# Eighteen Side Chains, One Surface: A Nanobody Against a MurR/RpiR Family Regulator

The target is a DNA-binding MurR/RpiR family transcriptional regulator.

Target sequence: MLPFSSPQTSPSIRDLKQLIAERRIDFPALPEKAMRLLLSQPEIIAFGTLQSVARSCGVSGTTIMRLASRSGYSSFKEMKGAFRQYLISVARMNQ

Starting nanobody, numbered sequentially along the chain: DVQLQASGGGSVQAGGSLRLSCVASQNISNFLSLGWYRQVPGSQRERVALIFEDFELYAGSVEGRFTISRDNAKNSIYLQMNNLKPEDSAVYYCRAETRGAYWGQGTQVTVSS

Computed backbone of the complex, before any changes:
Amino acid sequence: MLPFSSPQTSPSIRDLKQLIAERRIDFPALPEKAMRLLLSQPEIIAFGTLQSVARSCGVSGTTIMRLASRSGYSSFKEMKGAFRQYLISVARMNQ
Amino acid sequence: DVQLQASGGGSVQAGGSLRLSCVASQNISNFLSLGWYRQVPGSQRERVALIFEDFELYAGSVEGRFTISRDNAKNSIYLQMNNLKPEDSAVYYCRAETRGAYWGQGTQVTVSS
Repeated sequence: MLPFSSPQTSPSIRDLKQLIAERRIDFPALPEKAMRLLLSQPEIIAFGTLQSVARSCGVSGTTIMRLASRSGYSSFKEMKGAFRQYLISVARMNQ
Repeated sequence: DVQLQASGGGSVQAGGSLRLSCVASQNISNFLSLGWYRQVPGSQRERVALIFEDFELYAGSVEGRFTISRDNAKNSIYLQMNNLKPEDSAVYYCRAETRGAYWGQGTQVTVSS
């Protein structure tokens, strides 16, 4: 896990995708599957609750929280916000 | 809990059209997102179309052919599917997000060549 002091800004999903592509963040098999789904369908978490996201991904809420921590977020709410911004950016590009 | 009732599926020749409907058990005016997803056996559900805020978002494979819409007065979400192709064959599910995710029961669309 990368050592973080609490940053003033949330990591963007674009930055997270780059870190994953550069192999600077790794996930175990279940969190990796969950992350792939959330990246392909960001609306799941952008508008979801911890419970609804966990169910959609087929994992526990604890696994989603660990995914958030490994991704550099301090909370589910922070990760959800990052995904919401990402979904908006994708929708704008398709205009 | 929100109940969603999907309908309008069926069999159609390639190039044809279908209109899917999804009726919600409560007022949809303040829902966070509304969408249509589809699934072929053995695969994950994929997003086909989504409404949220002032945006509509479509899968690339259906853009220009499918149109999502809503009628708040009828608590209904629609998917107009034009120029259908065999690869559009799937079970189509409507989805609504409010204080949780809710799914319709699905409606089968079968497109023959």

The structures and the outcomes here are all computed; nothing was measured in the laboratory.

## Trial 1: Glu97 and Ala101

The mutations are phenylalanine in place of Glu97 and histidine in place of Ala101, both in the binding loop CDR3. Together they are predicted to boost binding, and they become part of the parent. Glu97 lies against the target's Phe47; Phe97 covers both Phe47 and the target's Glu43. Ala101 only grazes the target's Ser52, whereas His101 sits against Ile44 and Ser52 and its side chain hydrogen-bonds to the backbone of Phe47. The backbone of the binder's Tyr58 also gains a hydrogen bond to the target's Asn94. A likely reason is that an aromatic ring suits Phe47 better than a charged carboxylate does, though the two mutations are not separated.

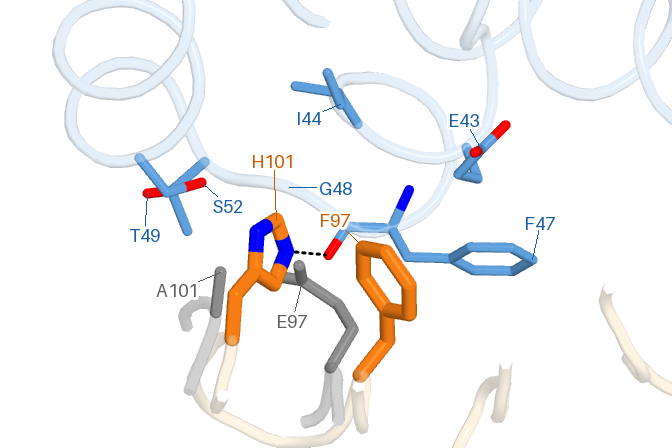
Phenylalanine in place of Glu97 and histidine in place of Ala101, with old side chains in gray, new ones in orange and target residues, including Glu43, Ile44, Phe47 and Ser52, in blue. The close-ups each come from a single predicted structure, whose polar contacts are dashed; the text follows the consensus of the predictions, so the two can differ.

## Trial 2: Arg95 and Phe97

Here glutamine goes in place of Arg95 and tyrosine in place of Phe97, again in CDR3. The variant is predicted to bind far worse, so the parent is unchanged. Arg95 has only light contact with the target's Gln41, Ile44 and Ser56, and Gln95 keeps none of it steadily. Tyr97 still covers Phe47, reaches Gly48 and hydrogen-bonds to the backbone of Phe47, but it no longer touches Glu43. The binder's His101 loses its own hydrogen bond to that same backbone. Perhaps the new bond merely replaces the old one; which mutation does more harm cannot be told.

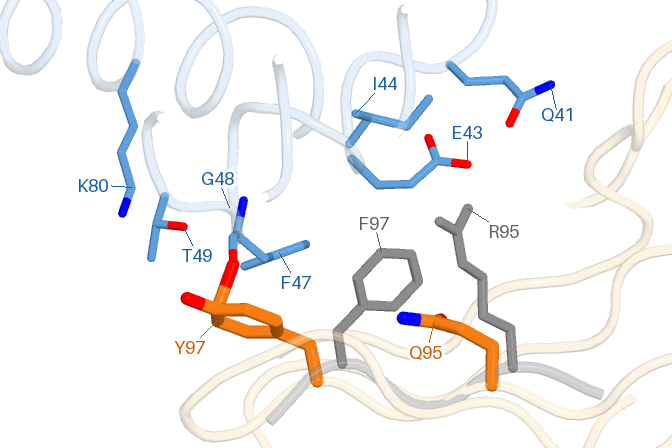
Tyrosine in place of Phe97 and glutamine in place of Arg95, near the target's Gln41, Glu43, Phe47 and Gly48.

## Trial 3: Leu50 and Glu53

Two CDR2 mutations come next: glutamate in place of Leu50 and alanine in place of Glu53. They are predicted to diminish binding greatly, and the parent stays. In the parent, Leu50 rests on the target's Glu43 and Leu87, while Glu53 forms a salt bridge with the target's Arg84. The variant has no reliable predicted placement, so its new contacts cannot be read. Charge offers a plausible explanation: one mutation sets a negative side chain near Glu43, and the other removes the partner of Arg84.

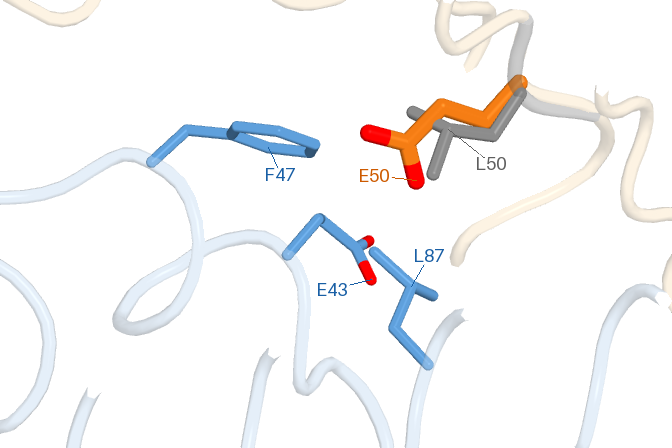
Glutamate in place of Leu50, laid onto the parent's pose, with the target's Glu43, Phe47 and Leu87.

## Trial 4: Glu56 and Gly100

This trial puts glutamine in place of Glu56 in CDR2 and aspartate in place of Gly100 in CDR3. The pair is predicted to bind better than the parent and is carried forward. The backbone of Glu56 hydrogen-bonds to the target's Gln95; with Gln56 that bond is gone, and only a faint contact with Asn94 remains. Gly100 has no steady contact, but Asp100 forms a salt bridge with the target's Arg55. That new pairing of opposite charges may account for the gain, although the mutations were made together.

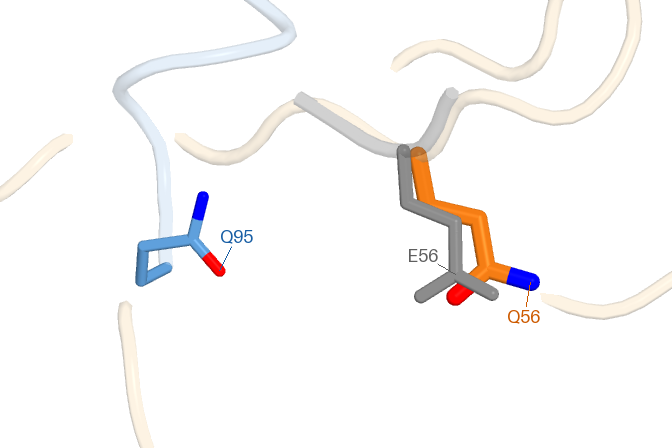
Glutamine in place of Glu56, with the target's Gln95.

## Trial 5: Phe52 and Leu57

Methionine in place of Phe52 and glutamate in place of Leu57 both fall in CDR2. Binding is predicted to be far worse, and neither mutation is kept. Phe52 nestles among the target's Phe47, Leu87, Ile88 and Ala91, and Leu57 lies on Val90 and Asn94. The variant cannot be placed with confidence, so only the parent's contacts can be discussed. A charged side chain is probably a poor partner for Val90, but the loss of the Phe52 ring could matter as much.

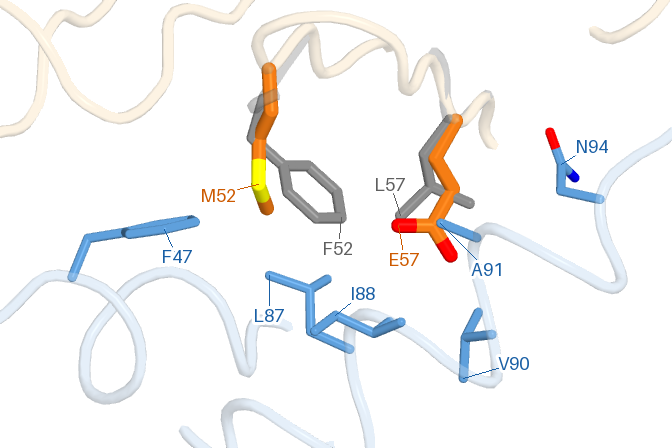
Methionine in place of Phe52 and glutamate in place of Leu57, laid onto the parent's pose, with target residues including Phe47, Leu87, Val90 and Asn94.

## Trial 6: Phe97 and Thr98

In CDR3, isoleucine takes the place of Phe97 and lysine the place of Thr98. This pair is predicted to diminish binding by a large margin; the parent remains. Ile97 still covers the target's Phe47 but, like Tyr97 before it, loses Glu43. Thr98 has only a glancing contact with Phe47, and Lys98 has no steady one. Two hydrogen bonds vanish as well: from the binder's Arg95 to the target's Ser56, and from His101 to the backbone of Phe47. Isoleucine's lack of an aromatic ring may contribute, but Lys98 cannot be ruled out as a cause.

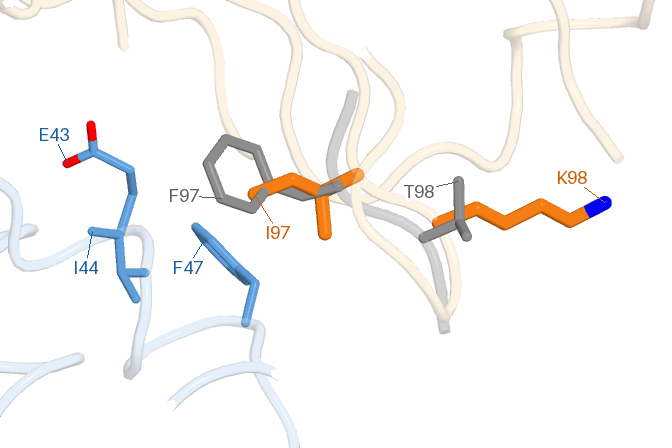
Isoleucine in place of Phe97 and lysine in place of Thr98, with the target's Glu43, Ile44 and Phe47.

## Trial 7: Arg99

A single mutation, glycine in place of Arg99 in CDR3, is tried alone. It is predicted to boost binding and joins the parent. Arg99 does little more than graze the target's Thr49. Gly99 pairs backbone to backbone with Thr49, and its backbone also hydrogen-bonds to Ser52. Nearby, the side chain of His101 gains hydrogen bonds to the backbone of Ile44 and to Ser52, plus contact with Gly48. Having no side chain, glycine probably lets this loop sit closer to the target.

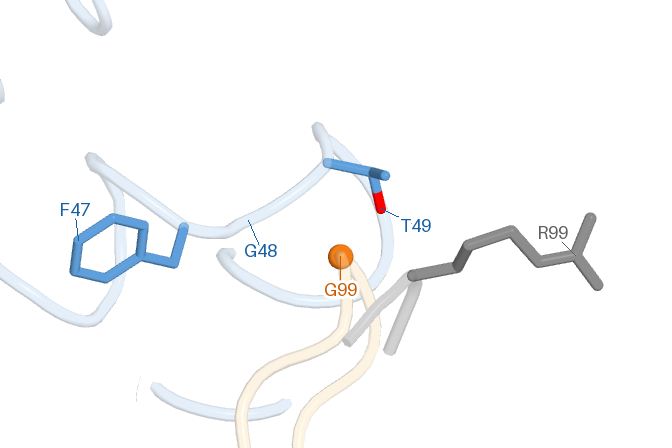
Glycine in place of Arg99, with the target's Phe47, Gly48 and Thr49.

## Trial 8: Leu32 and Ser33

The mutations move to CDR1: histidine in place of Leu32 and aspartate in place of Ser33. The result is predicted to bind far worse than the parent, which is retained. Both original residues lie against the target's Phe47. No dependable placement of the variant is available to show what replaces those contacts. Swapping leucine for a more polar side chain, and serine for a charged one, plausibly suits the greasy Phe47 poorly, but the two effects are not separated.

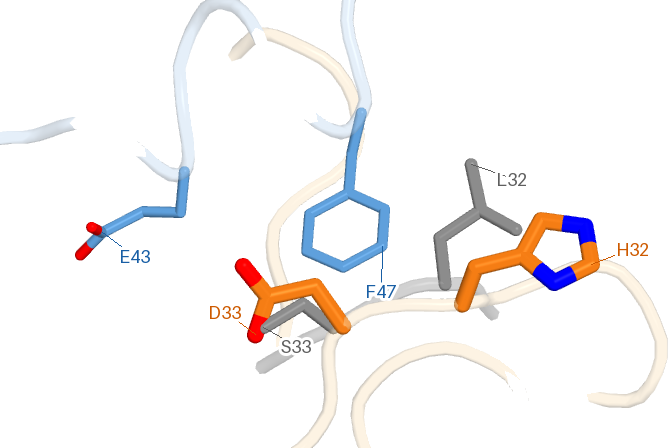
Aspartate in place of Ser33 and histidine in place of Leu32, with the target's Glu43 and Phe47.

## Trial 9: Ser33

Now tryptophan in place of Ser33 is tested by itself. It is predicted to diminish binding greatly, so Ser33 stays. Yet Trp33 keeps Phe47, adds contact with Glu43 and hydrogen-bonds to the backbone of Glu43. Elsewhere, Arg95 gains a hydrogen bond to the target's Gln41 and Leu57 reaches Ala91. Against this, the binder's Tyr37 and the backbone of Arg45 both lose Gln41, and Leu57 loses Asn94. Tryptophan's bulk may disturb its neighbors, but the contacts alone do not explain so large a drop.

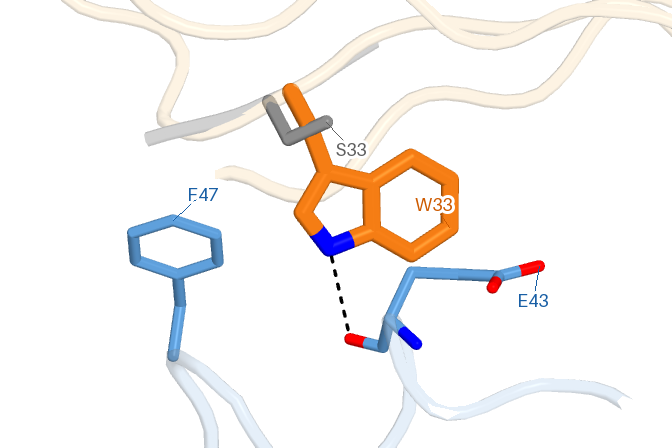
Tryptophan in place of Ser33, with the target's Glu43 and Phe47.

## Trial 10: Phe52 and Gln56

Leucine in place of Phe52 is combined with asparagine in place of Gln56, both in CDR2. The pair is predicted to bind far worse, and the parent is kept. In the parent, Phe52 touches the target's Phe47, Leu87 and Ala91, while Gln56 merely brushes Gln95. The variant's pose is too uncertain to yield contacts. Leucine is greasy but lacks an aromatic ring, as methionine did, and that loss is the likelier problem given how little Gln56 touches.

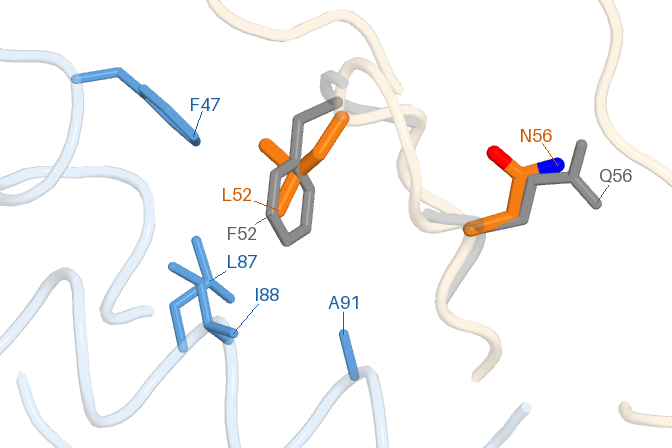
Leucine in place of Phe52 and asparagine in place of Gln56, laid onto the parent's pose, with the target's Phe47, Leu87, Ile88 and Ala91.

## Trial 11: Phe52 and Phe97

Valine in place of Phe52 in CDR2 is paired with tyrosine in place of Phe97 in CDR3. A large loss of binding is predicted, and the parent stands. Phe52 covers Phe47, Leu87 and Ala91 on the target, and Phe97 covers Glu43 and Phe47. Once more the variant lacks a trustworthy placement. Valine is smaller than phenylalanine and has no ring, so it probably fills this patch less well, but tyrosine at 97 may share the blame.

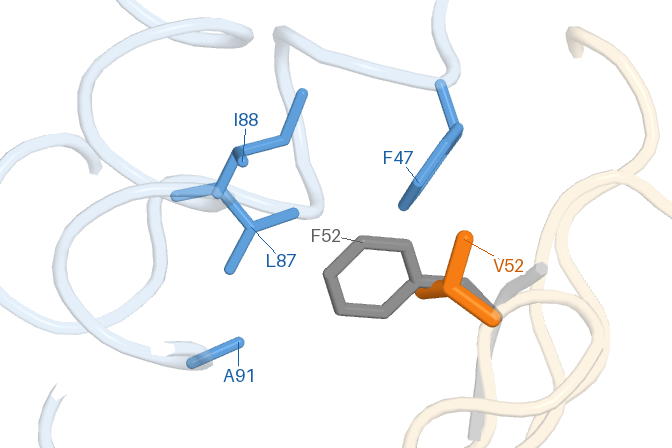
Valine in place of Phe52, laid onto the parent's pose, with the target's Phe47, Leu87, Ile88 and Ala91.

## Trial 12: Leu32

Glycine in place of Leu32 is a lone mutation in CDR1. It is predicted to bind far worse, and Leu32 is retained. Leu32 lies firmly against the target's Phe47; Gly32 scarcely reaches it. Further away, Tyr37 loses its contact with Gln41, and the backbone of Gly99 loses its hydrogen bonds to Thr49 and Ser52. The simplest inference is that Phe47 needs a greasy side chain here, which glycine cannot supply.

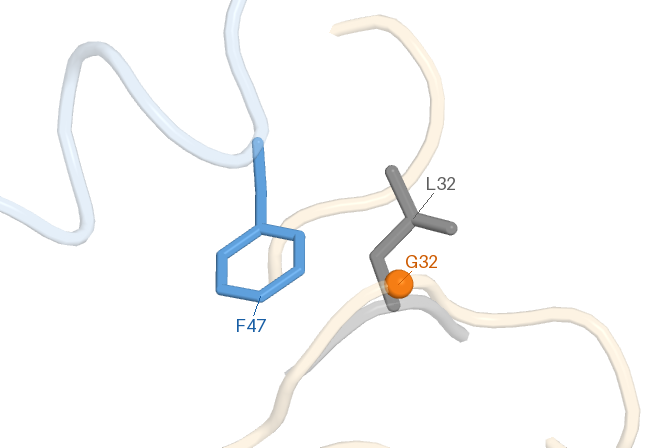
Glycine in place of Leu32, with the target's Phe47.

## Trial 13: Phe52 and Phe55

Both phenylalanines of CDR2 change: serine in place of Phe52 and valine in place of Phe55. The variant is predicted to bind far worse, leaving the parent as it was. Phe52 rests on the target's Phe47, Leu87 and Ala91, and Phe55 on Ile88, Ala91 and Arg92. The variant's own contacts cannot be read with confidence. Two aromatic rings are lost at once from a largely greasy patch, a plausible cause that does not show which ring matters more.

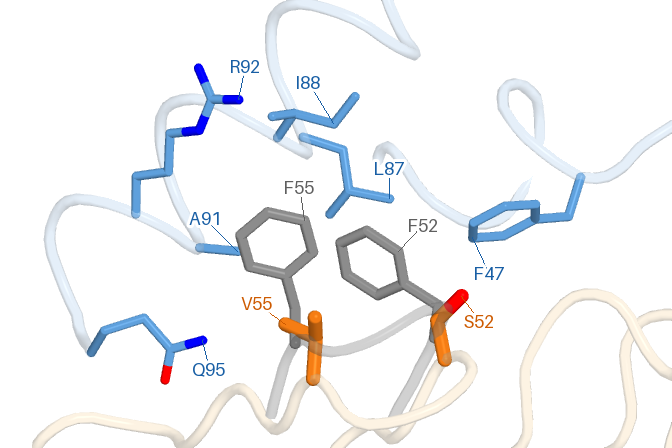
Valine in place of Phe55 and serine in place of Phe52, laid onto the parent's pose, with target residues including Phe47, Leu87, Ile88, Ala91 and Arg92.

## Trial 14: Ser33 and His101

Alanine replaces Ser33 in CDR1, and glycine takes the place of His101 in CDR3. Together they are predicted to bind worse, though not drastically so, and the parent is kept. Ala33 still touches the target's Phe47. Gly101 loses everything His101 provided: hydrogen bonds to Ser52, Ser56 and the backbone of Ile44 and Phe47, and contact with Ile44, Gly48 and Ser52. Arg95 also loses Ser56, and Gly99 its backbone pairing with Thr49. The missing histidine side chain is the likelier cause, but it was not tested alone.

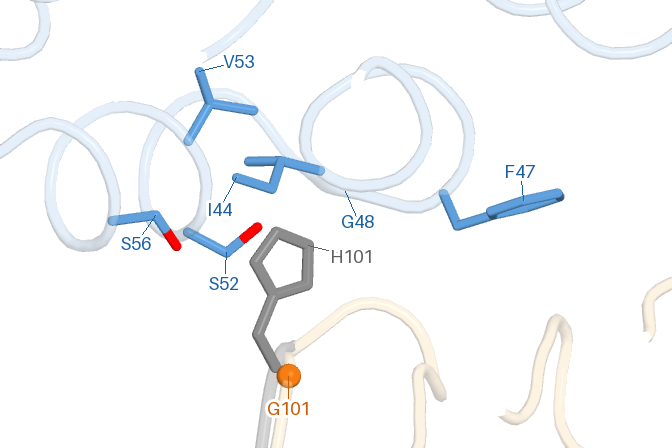
Glycine in place of His101, with target residues including Ile44, Phe47, Gly48, Ser52 and Ser56.

## Trial 15: Leu50 and Arg95

Isoleucine in place of Leu50 in CDR2 accompanies leucine in place of Arg95 in CDR3. Binding is predicted to be far worse, and the parent holds. Ile50 keeps both of Leu50's contacts, with the target's Glu43 and Leu87. Leu95, by contrast, loses Arg95's hydrogen bond to Ser56. In addition, Tyr37 no longer touches Gln41, and His101 loses its contacts with Ile44. Leucine cannot form the side-chain hydrogen bond that arginine makes, so suspicion falls on position 95, but this pair alone does not prove it.

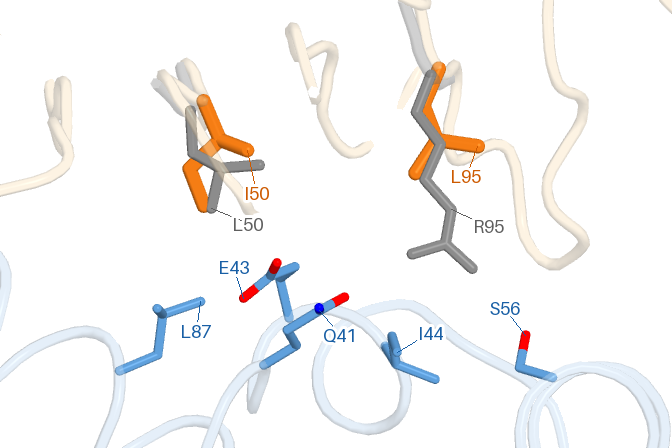
Isoleucine in place of Leu50 and leucine in place of Arg95, with the target's Gln41, Glu43, Ile44, Ser56 and Leu87.

## Trial 16: Leu34 and Gln56

Methionine in place of Leu34 in CDR1 joins isoleucine in place of Gln56 in CDR2. The pair is predicted to leave binding about the same, so the parent is not replaced. Neither Leu34 nor Met34 has a steady contact with the target. Gln56 brushes Gln95; Ile56 brushes Ala91, Asn94 and Gln95, all lightly. Side chains that engage the target so little would be expected to matter little.

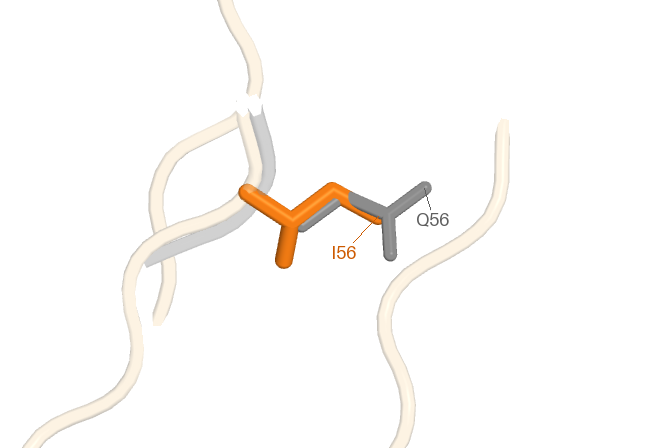
Isoleucine in place of Gln56, with no target residue close enough to be drawn.

## Trial 17: Leu32 and Leu57

Isoleucine in place of Leu32 in CDR1 is joined by tyrosine in place of Leu57 in CDR2. The variant is predicted to bind far worse, and the parent remains. Leu32 covers the target's Phe47, and Leu57 covers Val90 and Asn94. With no confident placement, the replacement contacts are unknown. Isoleucine is as greasy as leucine, and tyrosine is larger and more polar, yet nothing here shows which mutation is responsible.

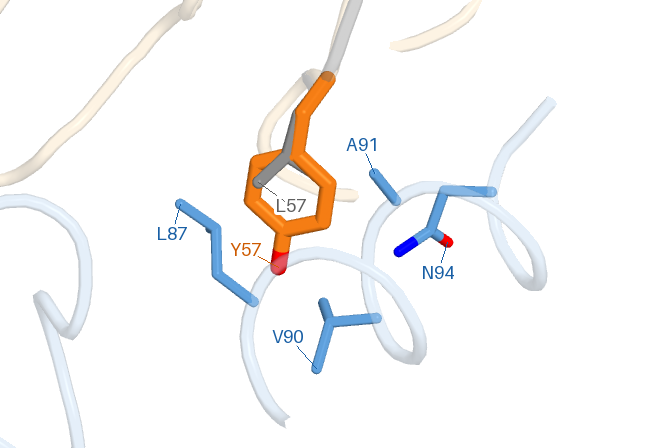
Tyrosine in place of Leu57, laid onto the parent's pose, with the target's Leu87, Val90, Ala91 and Asn94.

## Trial 18: Arg95

Leucine in place of Arg95 returns, this time alone. It is predicted to diminish binding greatly, and the parent keeps its arginine. Leu95 again loses the hydrogen bond to the target's Ser56. Tyr37 loses its contact with Gln41, and the backbone of Gly99 loses its hydrogen bonds to Thr49 and Ser52. This mutation is therefore enough by itself to bring a large predicted loss, probably because a greasy side chain cannot replace arginine's polar contact.

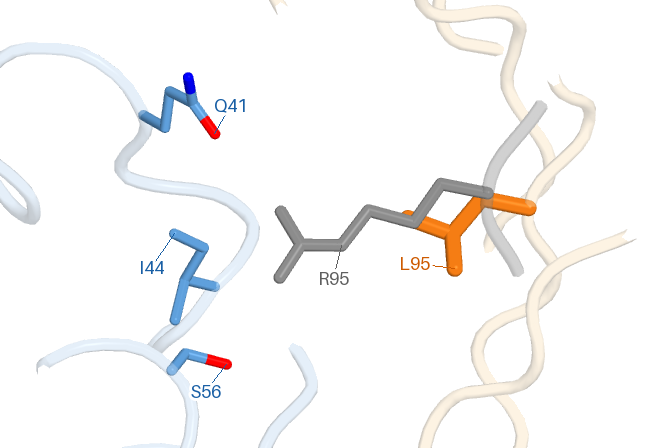
Leucine in place of Arg95, with the target's Gln41, Ile44 and Ser56.

## The final design

The overall best is the parent that emerged from trial 7, with Gln56, Phe97, Gly99, Asp100 and His101. It is predicted to bind far better than the starting nanobody.

Final sequence: DVQLQASGGGSVQAGGSLRLSCVASQNISNFLSLGWYRQVPGSQRERVALIFEDFQLYAGSVEGRFTISRDNAKNSIYLQMNNLKPEDSAVYYCRAFTGDHYWGQGTQVTVSS

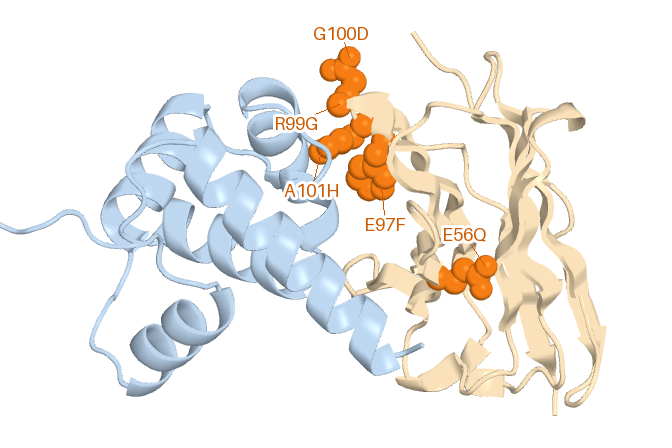
The whole final complex, with the target in pale blue, the nanobody in pale orange and the side chains that differ from the start as orange spheres.

## What this target wants from a binder

The predictions favor a greasy surface around the target's Phe47. Leu32 supplies part of it, and removing that side chain alone is costly. Position 33 seems to want something small and uncharged: tryptophan alone fares far worse, and alanine at least keeps the contact. At 97, phenylalanine is favored over tyrosine and isoleucine, both of which lose Glu43, although every test there came with a second mutation.

In CDR2, Phe52 looks best left aromatic. Methionine, leucine, valine and serine all accompany large predicted losses, though never alone. Phe55, Leu50 and Leu57 cover neighboring greasy surface, but their individual worth is not isolated. Glu53 pairs with the target's Arg84, and a negative charge at 50, near Glu43, is best avoided.

In CDR3, Arg95 is worth keeping for its polar contact with Ser56. Glycine at 99 is favored on its own evidence, with its backbone bonding to Thr49 and Ser52. His101 probably helps through its many hydrogen bonds. Asp100 arrived with a gain, but its salt bridge to Arg55 is not among the final model's contacts, so its role is uncertain. Position 56 appears tolerant, since isoleucine there, together with methionine at 34, changes little.

The framework residues Tyr37, Arg45 and Arg47 also reach the target, at Gln41 and Glu43, but they were never mutated, so their importance remains open.